The surface that the starting nanobody covered on its target, a DNA/RNA-binding protein from Micrococcaceae, was made of two proline-bearing loops, the strand residues beside one of them, and a neighboring helical patch. It mixed nonpolar and aromatic side chains with a few charged ones.

Target sequence: MNTVRSPRRLPQRTCIGCRKQEDQPGLLRLALAPDGPGAVVVDLHRRMPGRGAWLHPDPQCMALAVKRRAFNRAFRGKVDSRAVESYFHARTTVQPESGSEN

Starting nanobody sequence: EVQLVESGGGLVQPGGSLRLSCAASGRTSSVLVMAWFRQAPGQEREFVAGIIILTEKILYADSVRGRFTNSRDNSKNTLYLQMNSLRAEDTAVYYCAAGSNVRLRLLRRADGYDYWGQGTLVTVSS

Residues are numbered sequentially along each chain, without an antibody numbering scheme. The binder's CDR2 lay against the target's L28 and P57 and the helical residues Y87, F88, R91 and T92. CDR3 met the target's E22, P25, G26, H56 and P57, while CDR1 touched its D58 and P59.

All structures were computer models, and every effect on binding was predicted from them rather than measured. Each round made a substitution in the binder and compared the result with the best design so far.

## Round 1: I58L

The binder's I58, in CDR2, had no consistent contact with the target. Replacing it with leucine left predicted binding essentially unchanged, and the starting design was kept. Leucine found no steady partner either, so the target probably had little means of distinguishing the two isomers.

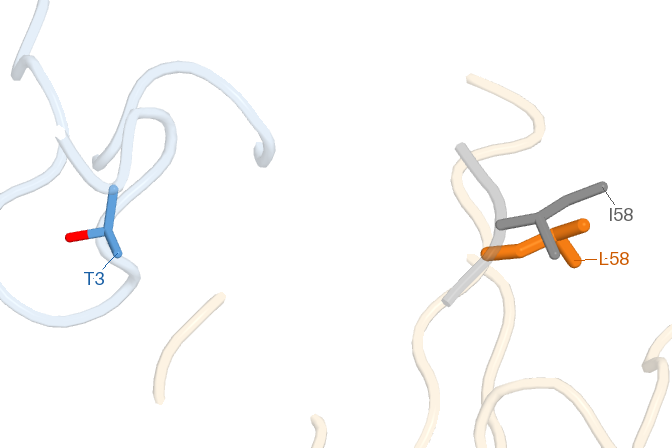
I58L is shown with target T3, with the old side chain in gray, the new one in orange and the target in blue. The close-ups each come from a single predicted structure, whose polar contacts are dashed; a bond that most other predictions lack is treated as absent in the text.

## Round 2: K57Y

K57, also in CDR2, only grazed the target's P25. With tyrosine in its place, the binder was predicted to bind more tightly, and K57Y was carried forward.

Y57 packed against P25. Aromatic rings often lie well against proline, and the flat ring probably offered a better surface than the flexible lysine had. The gain came even though the binder's R103 moved close to the target's K20, another positive charge.

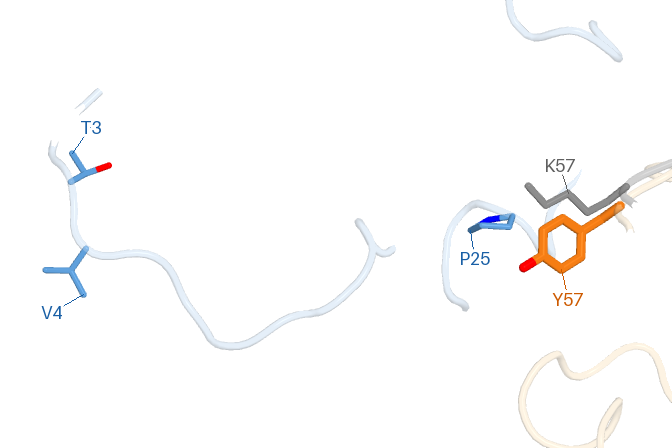
K57Y is shown with target T3, V4 and P25.

## Round 3: L104H

In CDR3, L104 made a backbone hydrogen bond with the target's E22 and rested against its D23, P25 and G26. Histidine here was expected to enhance affinity, so the best design so far became K57Y+L104H.

H104 kept the backbone bond and the packing on D23, and added a hydrogen bond to D23, although it no longer packed on P25 or G26 in this model. A polar ring plausibly suited the acidic neighbor better than leucine, whose side chain cannot form hydrogen bonds. The binder's R103 also left the vicinity of target K20, which may have helped.

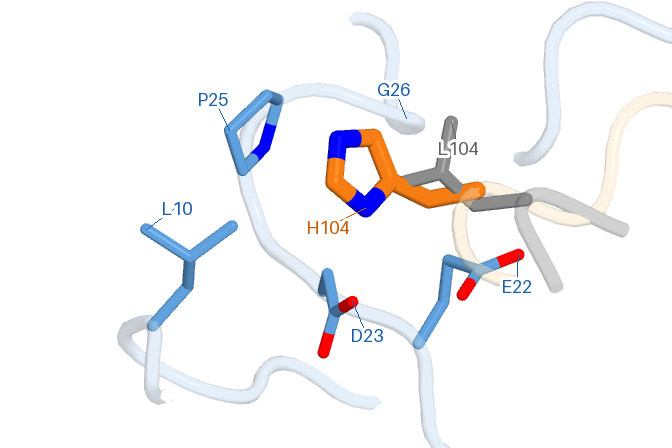
L104H is shown with target L10, E22, D23, P25 and G26.

## Round 4: G26Y

The binder's own G26, in CDR1, made no lasting contact with the target. The tyrosine variant ranked about level with the best design so far and was set aside. Its ring did not engage the target either, suggesting that added bulk achieved little without a surface to meet.

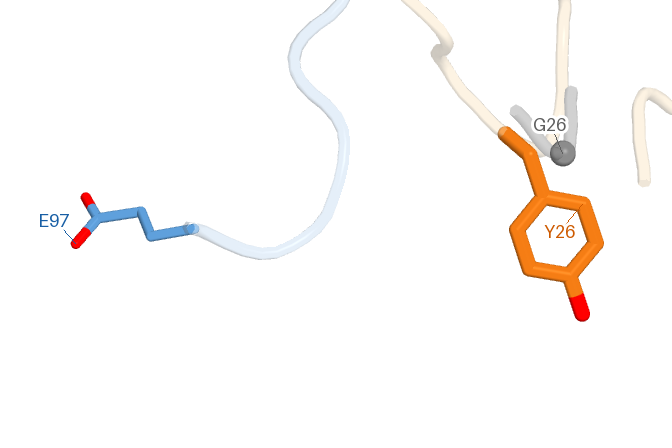
G26Y is shown with target E97.

## Round 5: Y57I

The binder's Y57, which lay against the target's P25, was changed to isoleucine. This was predicted to impair binding severely, and tyrosine stayed.

I57 still packed on P25, so the contacts alone did not explain the loss. One inference was that nonpolar character was not enough, and that a short, branched side chain could not reproduce the fit of tyrosine's flat ring.

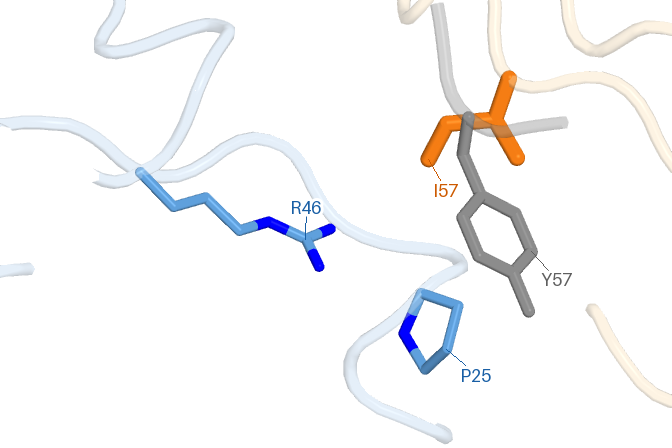
Y57I is shown with target P25 and R46.

## Round 6: S100T

S100 in CDR3 had only a glancing contact with the target's D58. Threonine was computed to be neutral and was not adopted.

T100 remained just as marginal. Elsewhere, binder N77 met target V94 and binder H104 met target P25, while binder V102 lost its packing on target H56. These rearrangements brought no net predicted benefit.

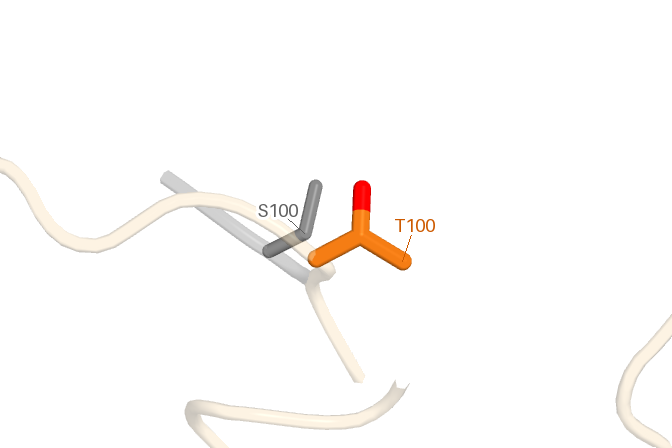
S100T is shown with no target residue close enough to be drawn.

## Round 7: L54W

L54 in CDR2 nestled among the target's P57, Y87, F88, R91 and T92, and made a backbone hydrogen bond with Y87. Tryptophan was expected to reduce affinity sharply, so leucine was retained.

W54 kept the backbone bond and most of these neighbors, and reached target P59, but stopped packing on Y87. The binder shifted on the target, and its I52 came away from target P57. The site apparently had room for leucine but could not take the large, rigid indole without displacing the binder.

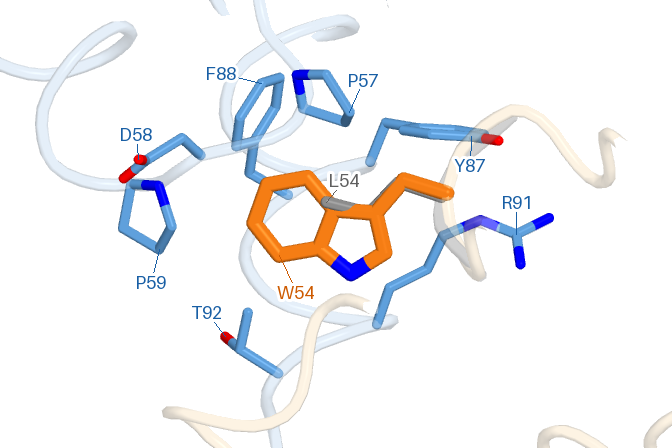
L54W is shown with target P57, D58, P59, Y87, F88, R91 and T92.

## Round 8: R108L

R108 in CDR3 had no regular partner on the target. Exchanging it for leucine made no clear difference to predicted affinity, and arginine remained.

L108 packed on V4, near the target's N-terminus, and the binder's placement changed. Two nonpolar side chains are a reasonable pair, but this peripheral contact may have been too weak to matter or been offset by the movement.

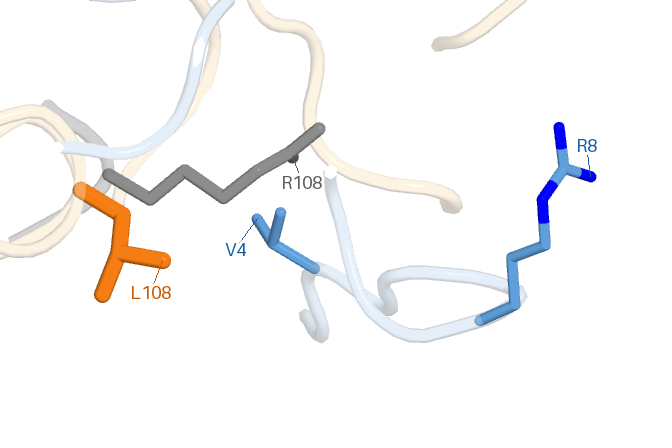
R108L is shown with target V4 and R8.

## Round 9: V102L

The binder's V102, in CDR3, sat against the target's H56 and P57. The leucine variant ranked far worse and was discarded.

L102 touched the same residues, and binder T55 gained a contact with target L27, but the surrounding interface loosened. Binder L32 lost target P59, binder I52 lost target P57, and binder H104 lost its backbone hydrogen bond with target E22. The longer side chain probably acted as a wedge in a space that fitted valine.

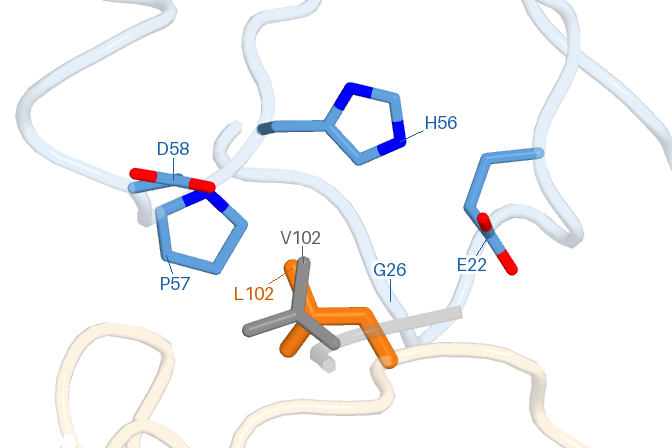
V102L is shown with target E22, G26, H56, P57 and D58.

## Round 10: R105Y

R105 in CDR3 brushed the target's Q12 and D23. Predicted binding was much the same with tyrosine, which was not carried forward. Y105 made no steady contact with the target, so the arginine had probably contributed little, despite the acidic residue nearby.

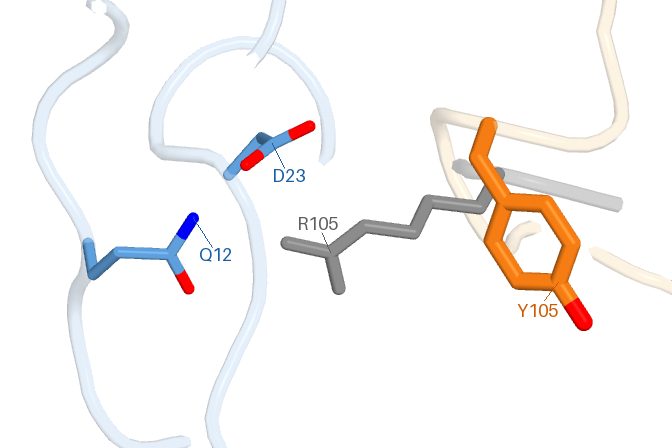
R105Y is shown with target Q12 and D23.

## Round 11: S29A

In CDR1, S29 lay at the limit of contact with the target's T92. Alanine neither improved nor impaired predicted binding, and serine was kept. A29 touched T92 just as lightly, which suggested that the serine hydroxyl had no important role at the interface.

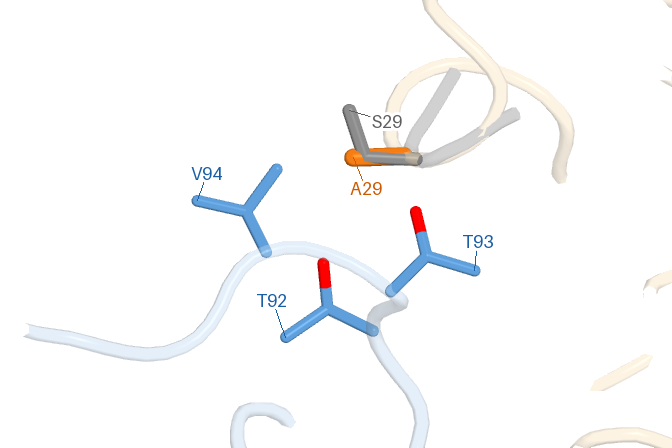
S29A is shown with target T92, T93 and V94.

## Round 12: L32V

L32 in CDR1 leaned on the target's D58 and P59. Shortening it to valine gave a design that ranked about the same, and the substitution was not taken up.

V32 preserved both contacts. CDR3 adjusted, with V102 trading target H56 for G26, R103 meeting target H56, and H104 meeting target P25. Either nonpolar side chain seemed able to cover this spot.

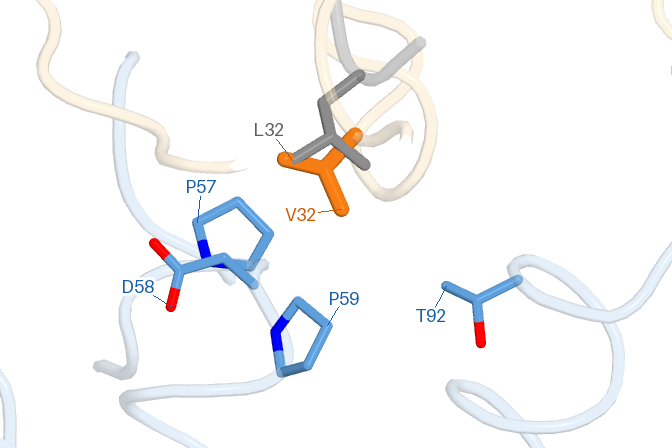
L32V is shown with target P57, D58, P59 and T92.

## Round 13: V102I

V102, the CDR3 residue against the target's H56 and P57, was next replaced with isoleucine. The substitution was computed to be strongly unfavorable, and valine stayed.

I102 kept both partners, and binder H104 gained packing on target P25, so the contacts gave no evident cause. Isoleucine retains valine's branching but, like leucine, is one carbon larger. The two results together pointed to a tight limit on size.

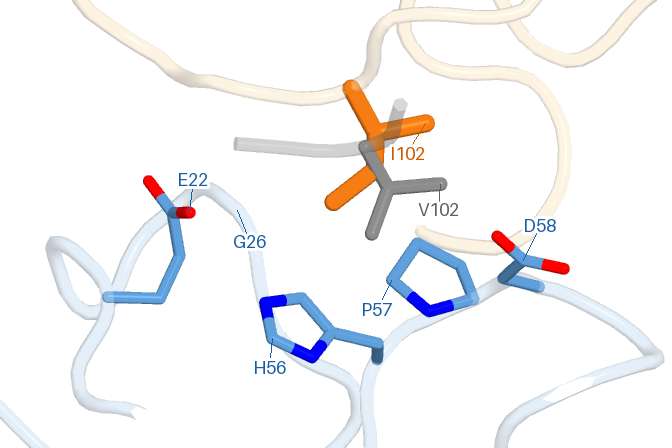
V102I is shown with target E22, G26, H56, P57 and D58.

## Round 14: I53L

I53 in CDR2 made only faint contact with the target's R91. Leucine left the expected affinity about where it was, and the best design so far stood. L53 had no consistent target contact, and the faint one it gave up had presumably counted for little.

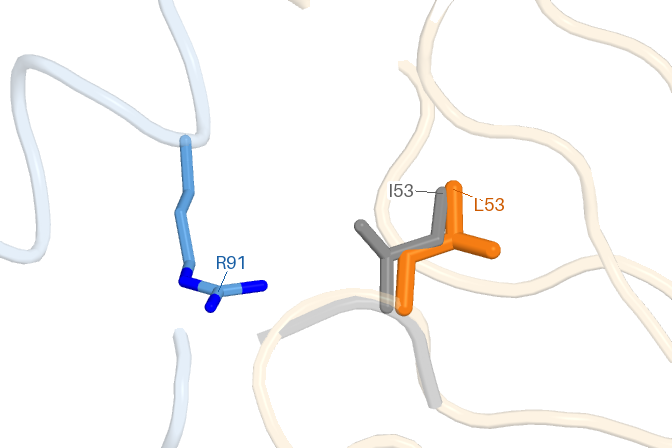
I53L is shown with target R91.

## Round 15: Y57W

The binder's Y57, resting on the target's P25, was changed to tryptophan. This variant was predicted to bind much more weakly, and tyrosine was retained.

W57 still lay on P25, but the binder moved and its R103 again approached the target's K20. That pairing of like charges had also accompanied the favorable K57Y, so it was unlikely to be the whole cause. More plausibly, the indole was too large for a position where tyrosine fitted better than lysine or isoleucine.

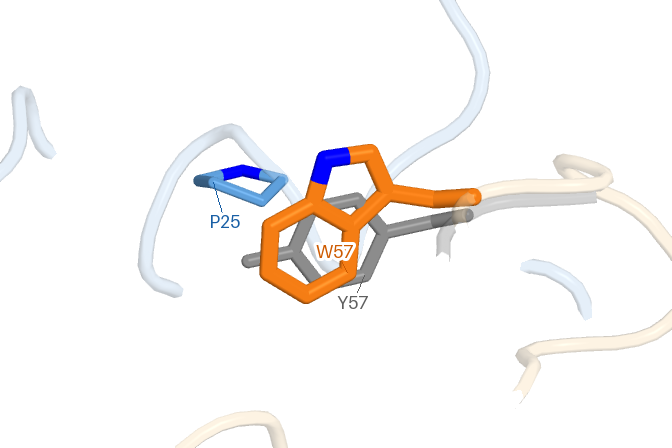
Y57W is shown with target P25.

## Round 16: T55N

T55 in CDR2 packed against the target's L28 and P57. Asparagine was predicted to improve binding, and it was added to the best design so far.

N55 kept that packing and formed hydrogen bonds to the target's backbone at P25 and L27. Its amide reaches farther than threonine's hydroxyl and can both donate and accept hydrogen bonds, which probably suited the loop's available backbone groups. Nearby, binder L54 gained packing on target P59, binder E56 on target L44, and binder H104 on target P25.

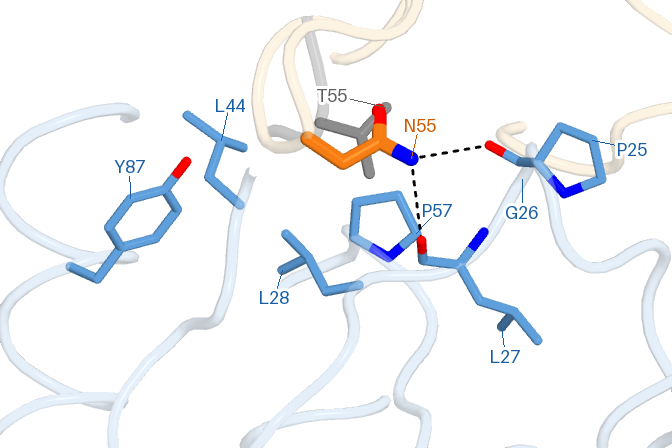
T55N is shown with target P25, G26, L27, L28, L44, P57 and Y87.

## The resulting design and its interface

The best design overall was T55N+K57Y+L104H, which ranked far better than the starting nanobody and had a confidently predicted interface.

Final nanobody sequence: EVQLVESGGGLVQPGGSLRLSCAASGRTSSVLVMAWFRQAPGQEREFVAGIIILNEYILYADSVRGRFTNSRDNSKNTLYLQMNSLRAEDTAVYYCAAGSNVRHRLLRRADGYDYWGQGTLVTVSS

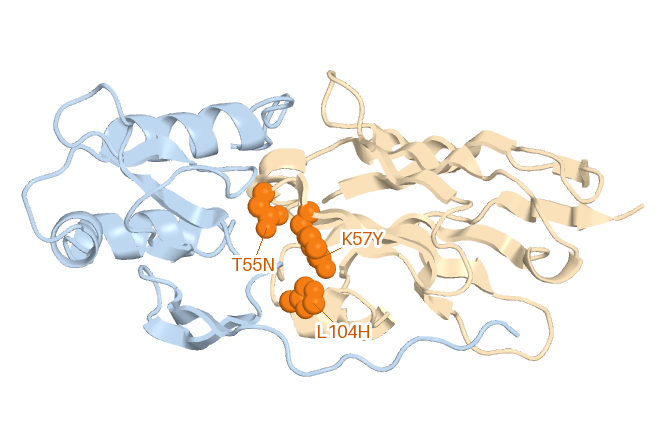
The whole final complex is shown with the target in pale blue, the binder in pale orange and the side chains that differ from the start as orange spheres.

In the final model, the binder's I52, L54, N55 and V102 gathered around the target's P57, with L32 covering the adjacent D58 and P59. Binder E56 formed a salt bridge with target R91, and framework residue N77 hydrogen-bonded to target Q95, though neither these two binder positions nor I52 was varied.

Along the target's stretch from E22 to L28, the predictions favored specific chemical partners: asparagine at binder position 55 to bond with the loop backbone, tyrosine at 57 to lie against P25, and histidine at 104 to bond with D23. Around target P57 and the helical patch, they favored nonpolar side chains of modest size, with leucine at binder position 54 and valine at 102, while position 32 accepted either. The substitutions tried at binder positions 26, 29, 53, 58, 100, 105 and 108, where contact was slight or absent, made little predicted difference. What the predictions disfavored was a mismatch of size or shape at the closely packed positions: tryptophan at 54 or 57, isoleucine at 57, and even one extra carbon at 102.